# Fitting a minibinder to the tail of a DUF3106 protein

The surface covered by this binder lay at the C-terminal end of its target sequence, from a DUF3106 domain-containing protein of Gammaproteobacteria. It comprised a loop rich in proline and methionine, a helical face where hydrophobic side chains mixed with glutamines, and a short tail ending in tryptophan. Every structure and binding effect described here was predicted by computation, not measured.

Target sequence: MTKNLTITLILLLTLLYMGNAHSGTIAYLTPMPMPTQYRNFDQYQQALKVWENVYQKIVARTSNVQLPPMPMPTQYRNFDQYQQALKVWERVGSSQSRGNSYPVEAHLVRLPPMPMPTRYRKFEHYQQALQIWINVSKNLVARNLNVQPPPMPMSTQYRKLEHYQNALQAWQNIFAGNW

Starting binder, 73 residues: QIFFALSDFVKNNPDLYRAVIQYMEFRRRYARVREKREETENEEEREEMEEEMELIERLIKLFERMFERFLRQ

The predicted pose of the binder on its target:
């Protein structure tokens, strides 16, 4: 109990300090908590909840936001923990809005790179991550947020042309309409 | 003067520049696969090459749509 509160407080103060130190600039937020940083699952879950709440408050006060990197399956002890983290990432990305505290033109959102199939052991995990990334990206663009597109996919990043064609089409559907 | 203009174009249009490079590579690849298909007798291998040519053609069309959008601006 006491150790959990101390860890949580340190994370909260770190996130608040980083958010306040760079008013009017790109927000570089503390990374999502990882299970390996905590003694047990309950401590990790508490840290993840606190992180999500603090992240949303910092973003509301910041003119430029970098979404955190998407969770990767290799960072988690089991698939259920990975799935939980991926849901949190999706909520954080989907909760971006035109805050009443900032003019719309000043609120820039930067996406992490599009998921790549070479980063996943199972193709199904890649497909899930890609779909979540697409959904968040479409949502941000549909809300007329200032979204910085990631670089266009290149065919050298893909083993199969089918995978490249799918990724390129998704990227064009989300971002190329602004050409 | 020309080198400065090209450098500015690439800096200001990195995804468009990359799209042109990819488009040229896929047009080359389509021609190579078509030529190899003409030399191939095995029906299964020919079918695989036809499938690859269809994929490449769809990719070429995606790039052409991007270029059309850019030129309409």
């Amino acid at each position: 109990m006491t150790k959990n509160l101390t860890i949580t407080l340190i994370l909260l103060l770190t996130l608040l300090y980083m958010g306040n130190a760079h008013s009017g600039t790109i927000a570089y937020l503390t990374p999502m908590p990882m299970p390996t940083q905590y003694r047990n699952f309950d401590q990790y879950q508490q840290a993840l909840k606190v992180w999500e709440n603090v992240y949303q408050k910092i973003v509301a006060r910041t003119s430029n936001v970098q979404l955190p990197p998407m969770p990767m399956p290799t960072q988690y002890r089991n698939f259920d923990q990975y799935q939980q983290a991926l849901k949190v990432w999706e909520r954080v990305g989907s909760s971006q809005s035109r805050g009443n505290s900032y003019p719309v033109e000043a609120h820039l959102v930067r996406l992490p790179p599009m998921p790549m199939p070479t980063r996943y052991r199972k193709f199904e995990h890649y497909q899930q991550a890609l779909q979540i990334w697409i959904n968040v990206s479409k949502n941000l663009v549909a809300r007329n947020l200032n979204v910085q597109p990631p670089p266009m996919p290149m065919s050298t990043q893909y083993r199969k042309l089918e995978h490249y064609q799918n990724a390129l089409q998704a990227w064009q559907n989300i971002f190329a309409g602004n050409w | 003067q020309i080198f400065f203009a090209l450098s500015d174009f690439v800096k200001n249009n990195p995804d468009l520049y990359r799209a042109v490079i990819q488009y040229m590579e896929f047009r080359r690849r389509y021609a190579r696969v078509r030529e190899k298909r003409e030399e191939t007798e095995n029906e299964e291998e020919r079918e695989e090459m036809e499938e690859e040519m269809e994929l490449i053609e769809r990719l070429i069309k995606l790039f052409e749509r991007m270029f059309e959008r850019f030129l309409r601006q």

The binder met this surface mainly with its second and third helices. Helix 2 ran past the target's M152, M154 and S155, while helix 3 followed the target from L161 to W179. Throughout, residues numbered 149 and above belong to the target, and those up to 73 to the binder. Each variant was made from, and compared with, the best design at that point, called the parent sequence.

## The methionine loop and the neighboring helix

The first variant was L16M+R29Q+F63Y. In the starting binder, L16 rested on W179, R29 on L161, and F63 among M152, Y164 and L168. Computed binding went down sharply, and no reliable bound arrangement emerged. A tyrosine hydroxyl may have been hard to accommodate in that largely nonpolar site, although either of the other edits could have contributed.

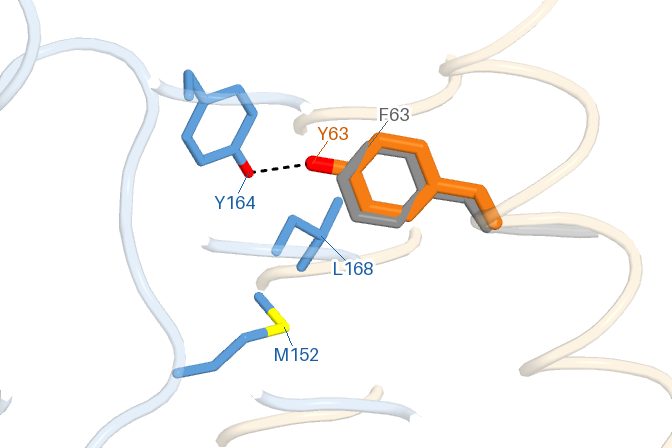
F63Y with the old side chain in gray, the new one in orange, and target residues M152, Y164 and L168 in blue. The close-ups each come from a single predicted structure, whose polar contacts are dashed; the text follows the consensus of the predictions, so the two can differ.

D15E+F63M replaced the same phenylalanine and lengthened D15, which touched M152 and W171 and hydrogen-bonded to the M152 backbone. This variant was predicted to bind worse. E15 kept the bond but packed against P151 instead, while M63 only grazed L168 and Q172. Looser packing around M152 was a plausible cause.

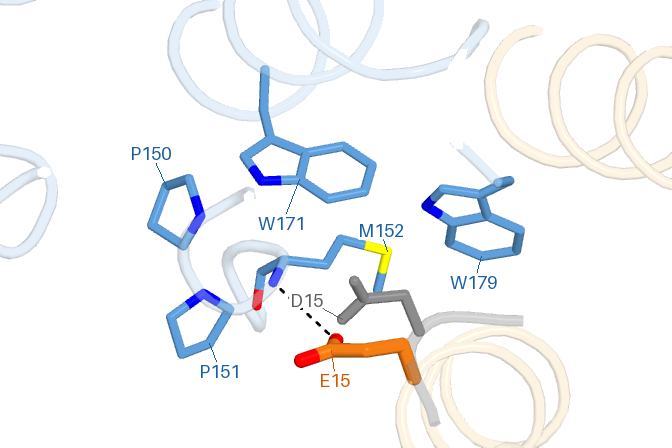
D15E beside the target's P150, P151, M152, W171 and W179.

In D15N+Q22E+R65Q, the aspartate at M152 became an amide. Q22 had lain against M154 and hydrogen-bonded to S155 and Y164, whereas R65 had no lasting partner. Predicted binding was improved, and this became the parent sequence. N15 bonded to the backbones of both P150 and M152 and packed against P151, M152, W171 and W179. E22 held on to S155 but gave up the Y164 bond, and Q65 formed one with Q172. Unlike a charged aspartate, asparagine can donate hydrogen bonds to backbone carbonyls, which may have suited this loop, though its effect was not isolated.

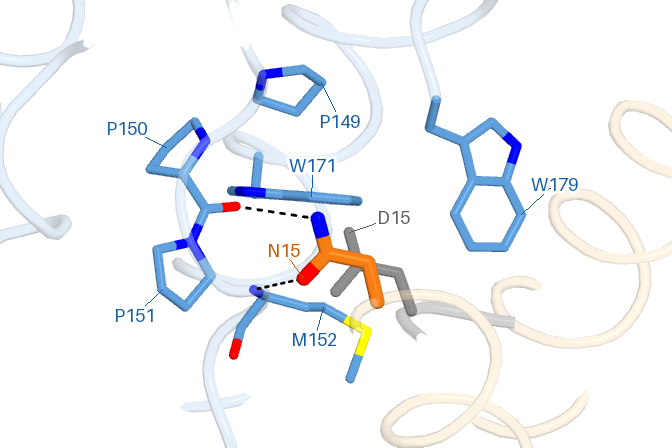
D15N with the target's P149 to M152, W171 and W179.

## Along the target's helical face

E52M+R69H altered opposite ends of the helix 3 contact, where E52 brushed L161 and R69 leaned on A176. The pair was predicted to be neutral and was not kept. M52 packed against L161 and H69 stayed on A176, but R29 left L161 and A19 left W179, so gains and losses perhaps canceled.

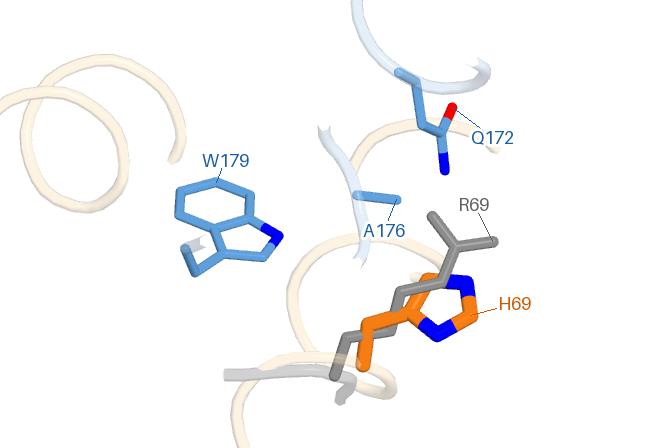
R69H near the target's Q172, A176 and W179.

L62I+F63L reshaped the middle of that helix, where L62 touched L168 and Q169, and F63 touched M152, Y164 and L168. The variant scored above the parent sequence and replaced it. I62 added packing against Q172, while L63 retained only L168. Elsewhere, R18 reached M152, the M66 backbone bonded to W179, and Q73 bonded to the G177 backbone. Together, the two aliphatic side chains may have let the surrounding interface settle more closely.

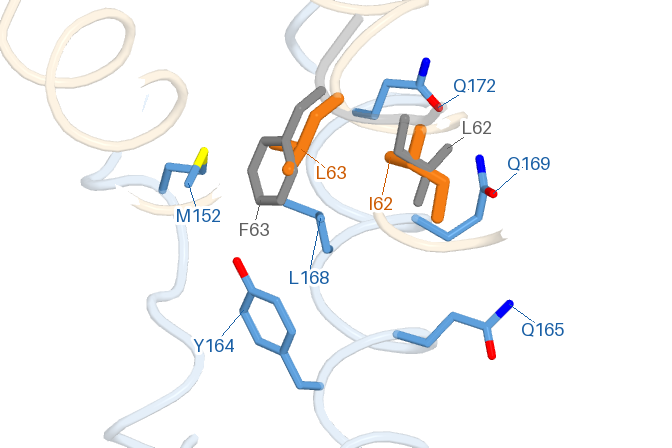
L62I+F63L facing target residues including M152, Y164, L168, Q169 and Q172.

## Around the target's M152 and W179

A19G+E22D+R69H trimmed A19, which sat against M152 and W179, and E22, which engaged M154 and S155. It also replaced R69, by then touching A176 and bonded to the Q172 backbone. Predicted binding was greatly reduced. G19 and H69 made only faint contact, and N15 lost P150 and P151, although D22 kept its partners and added a bond to Y164. Glycine removes a packing methyl group and tends to destabilize helices, making it a reasonable suspect.

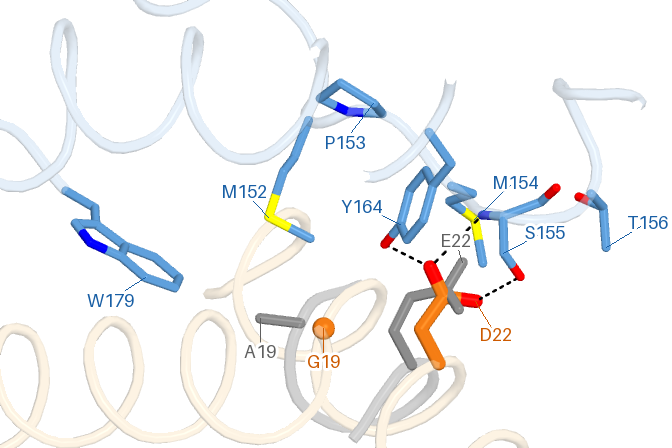
E22D+A19G with the target's M152, M154, S155, Y164 and W179.

R18D+A19Y+Q73E put a ring in place of that alanine and introduced two acids. R18 had packed against M152 and M154 and bonded to the M152 backbone, while Q73 had engaged G177 and N178. The combination was predicted to be strongly deleterious, and the binder could not be placed with confidence. Tyrosine may have been too large for the alanine's space, but there were no dependable contacts to confirm this.

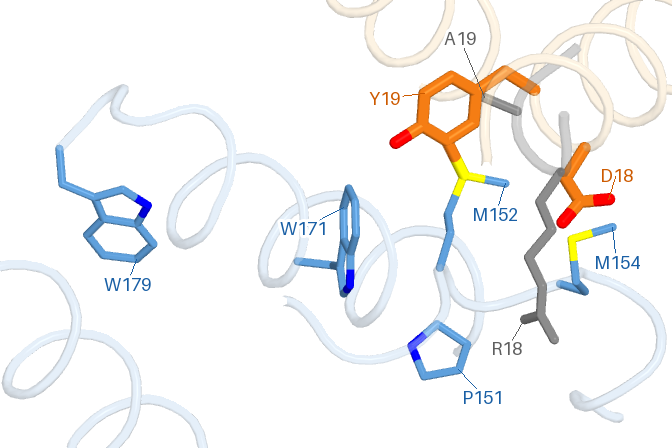
R18D+A19Y beside the target's P151, M152, M154, W171 and W179.

N15W+A19I enlarged two residues that both touched M152 and W179, one of them the asparagine bonded to the loop backbone. It scored far below the parent sequence. W15 touched only W171 and I19 only M152, while L16 lost W179 and M66 lost both its M152 packing and its bond to W179. The added bulk probably pried this closely fitted region apart.

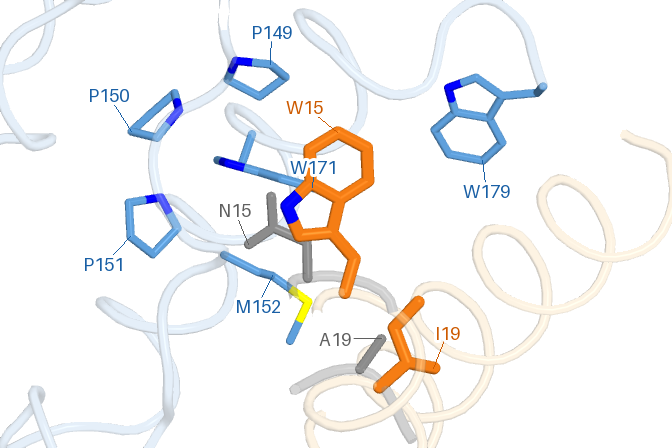
N15W+A19I with the target's P149 to M152, W171 and W179.

## The stretch from L161 to Q172

R58E+L59D placed acids where R58 had touched Q165 and L59 had nestled among L161, Y164 and Q165. Computed binding went down steeply, leaving no trustworthy model of the complex. Burying a carboxylate in place of leucine was likely costly, and the target's nearby E162 may have added repulsion.

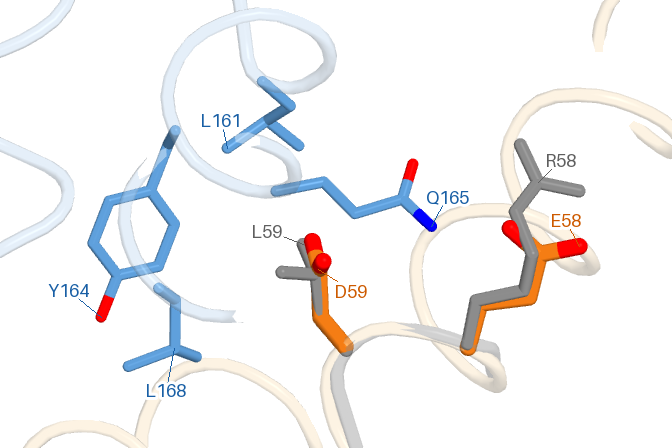
L59D+R58E, laid onto the parent sequence's pose, with the target's L161, Y164, Q165 and L168.

I62Y+L63A enlarged the side chain lying across L168, Q169 and Q172 and shrank its neighbor on L168. It was predicted to bind worse. Y62 kept the same partners and added a backbone bond to Q172, but A63 no longer reached L168. Farther off, N15 lost P150 and P151, and A19 lost W179, suggesting that the redistributed bulk had shifted the binder.

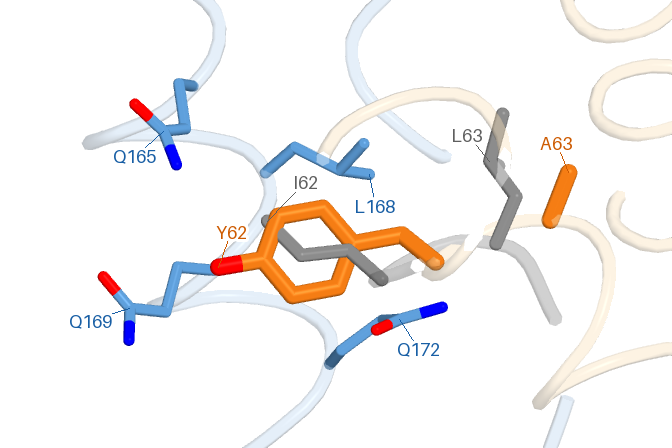
I62Y+L63A opposite the target's Q165, L168, Q169 and Q172.

Two phenylalanines changed in F26W+F70L: F26 had packed against S155, L161 and Y164, and F70 against W179. Predicted binding was reduced. L70 still touched W179, but W26 missed Y164, and the contacts of R29 with L161, L55 with Q165 and Q65 with Q172 disappeared. The larger ring may have fitted less well, though a cost from L70 could not be excluded.

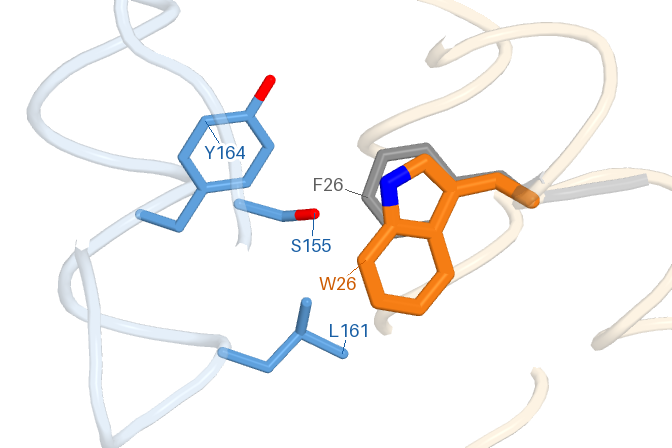
F26W beside the target's S155, L161 and Y164.

## The rim near A176

L16Q+Q65N+R69L changed the leucine on W179, the glutamine bonded to Q172, and the arginine spanning Q172 and A176. Predicted binding was essentially unchanged, so the parent sequence stayed. Q16 packed against W179 and bonded to its backbone, N65 scarcely reached Q172, and L69 remained on A176. Q73 also gained a bond to the A176 backbone, so new hydrogen bonds may have offset those lost.

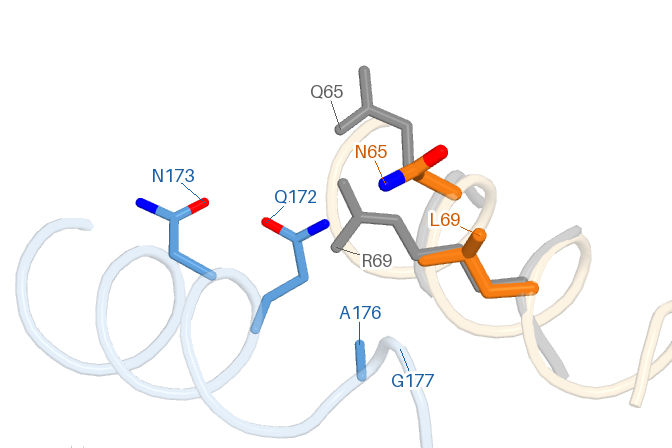
R69L+Q65N near the target's Q172, N173, A176 and G177.

## The backbone from P150 to S155

A19L+E22R enlarged the alanine facing M152 and W179 and reversed the charge of the glutamate bonded to S155. The variant was predicted to bind much worse, and its position on the target was uncertain. Leucine may have crowded M152, and an arginine side chain could not have accepted hydrogen bonds from S155 as a carboxylate can.

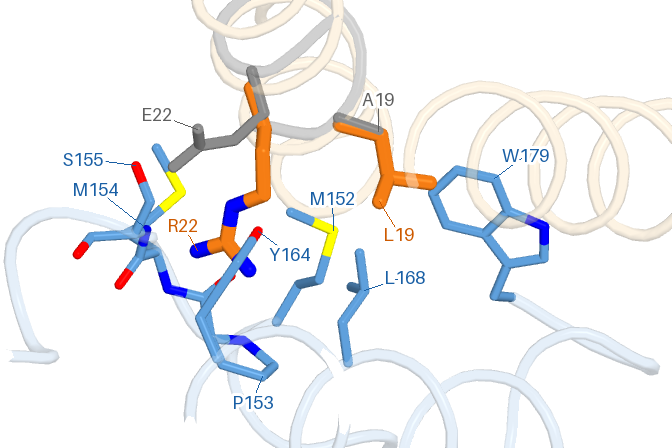
E22R+A19L, laid onto the parent sequence's pose, with target residues including M152, M154, S155 and W179.

N15T+L63E replaced the asparagine bonded to P150 and M152 along with the leucine on L168. Computed binding fell a long way, and no convincing complex formed. Threonine was possibly too short to bridge the loop backbone, while glutamate would have brought a charge against a hydrophobic side chain.

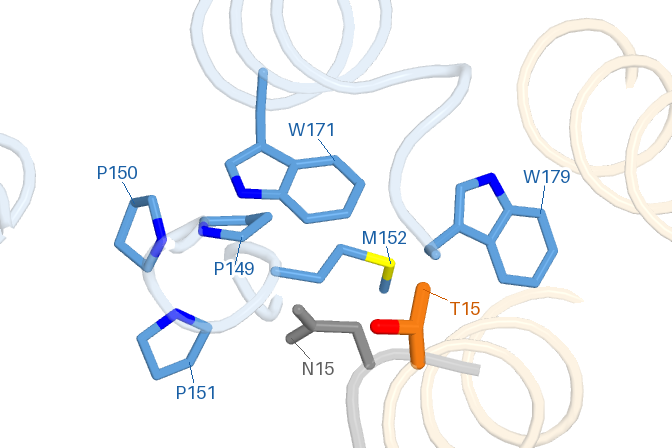
N15T with the target's P149 to M152, W171 and W179.

## Helix 3, from the target's L161 to its tail

In R29K+I62M+M66R, the old residues covered much of the site: R29 touched L161, I62 touched L168, Q169 and Q172, and M66 lay among M152, W171, Q172 and W179. The edits were predicted to be deleterious. K29 only skimmed L161, M62 lost Q172, and R66 held W179 alone. L63 also came away from L168. A charged group probably suited the methionine's mostly nonpolar pocket poorly.

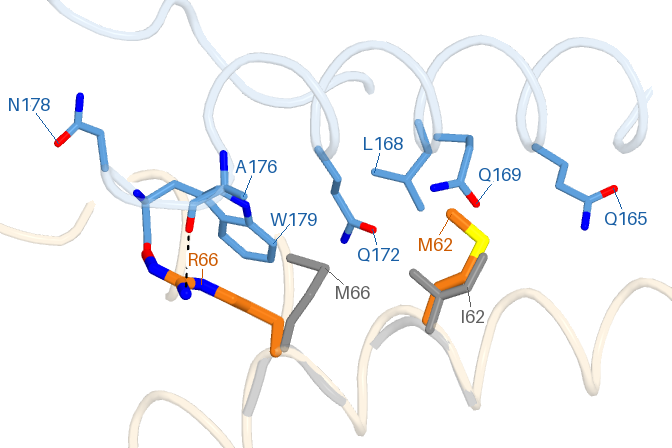
M66R+I62M, with the old binder laid onto the new pose, near target residues including L168, Q169, Q172 and W179.

R18I+L55F exchanged the arginine on M152 and M154 and the leucine on L161, E162 and Q165. It scored below the parent sequence. I18 still touched M152 but lost the backbone bond and M154. F55 found no new partners, and R58 left Q165. The reduced hold on the loop seemed the simplest explanation.

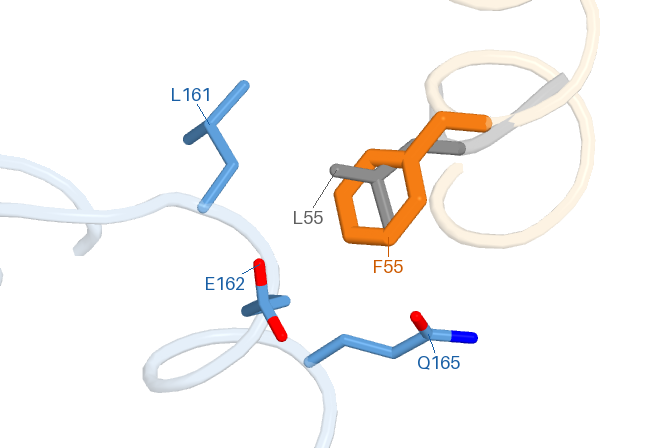
L55F beside the target's L161, E162 and Q165.

Q65S+R69N shortened two residues that hydrogen-bonded to Q172, the arginine also resting on A176. Computed binding stayed about level, and the edits were not carried forward. S65 preserved its bond, whereas N69 made only glancing contacts, which suggested that the arginine had contributed little.

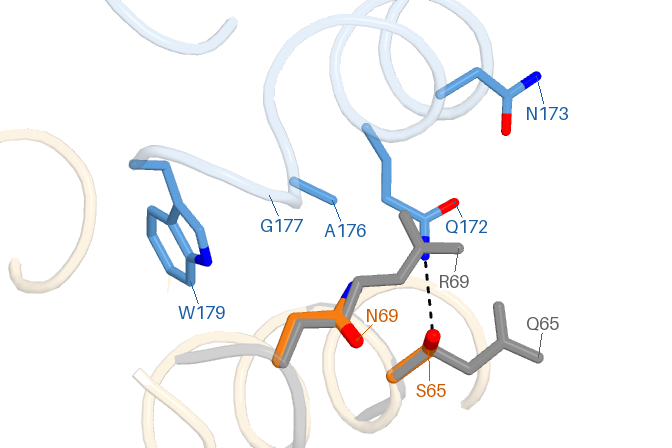
R69N+Q65S with the target's Q172, N173, A176, G177 and W179.

M66D+Q73F replaced the methionine among M152, W171, Q172 and W179, and the terminal glutamine at G177 and N178. This variant was predicted to bind worse. D66 bonded to Q172 and still touched W179 but lost M152 and W171. F73 found no stable partner, F70 left W179, and Q65 lost its bond to Q172. The new polar contacts apparently did not make up for the missing packing.

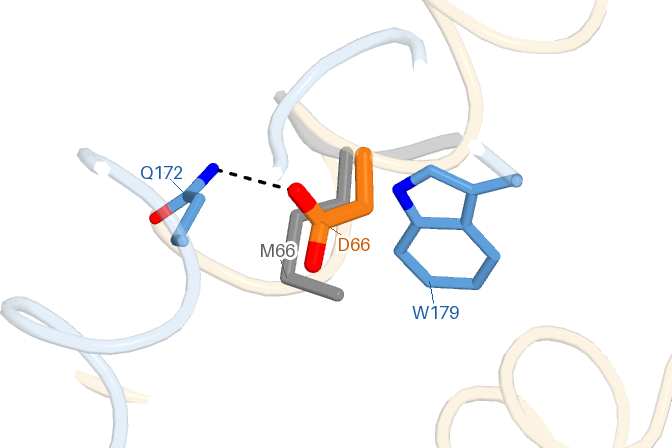
M66D, with the old binder laid onto the new pose, beside the target's Q172 and W179.

## The whole interface

The best design carried D15N+Q22E+L62I+F63L+R65Q. It was predicted to bind far better than the starting binder, and its interface was modelled with confidence.

Final sequence: QIFFALSDFVKNNPNLYRAVIEYMEFRRRYARVREKREETENEEEREEMEEEMELIERLIKILEQMFERFLRQ

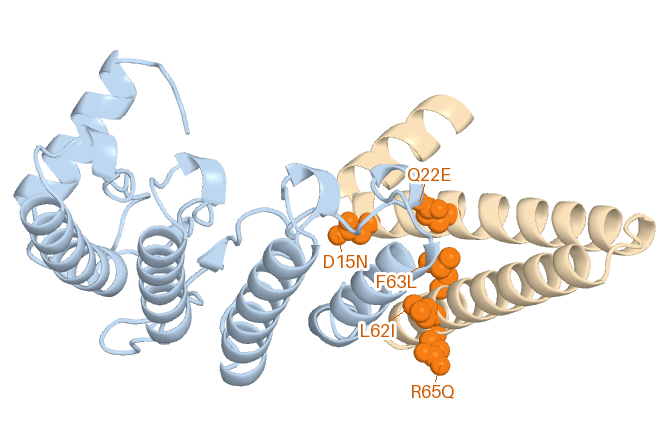
The final complex, with the target in pale blue, the binder in pale orange and the side chains that differ from the start as orange spheres.

Because edits always came in groups, the preferences at single positions remained inferences. On binder helix 2, the predictions favored polar side chains able to grip the target's backbone: asparagine at 15 for P150 and M152, arginine at 18 for M152, and glutamate at 22 for S155. They also favored alanine at 19, where every variant with a smaller or larger residue scored far lower, and phenylalanine over tryptophan at 26.

On helix 3, the predictions favored medium-sized hydrophobic residues: leucines at 55, 59 and 63 and isoleucine at 62 along the target helix, with methionine at 66 reaching M152, W171 and W179. Rim positions 65 and 69 were more permissive, with glutamine or serine at 65 able to bond to Q172. The changes to avoid, by these predictions, were charges at 59, 63 or 66, extra bulk at 15 or 19, and edits that gave up hydrogen bonds to the backbone of the methionine loop.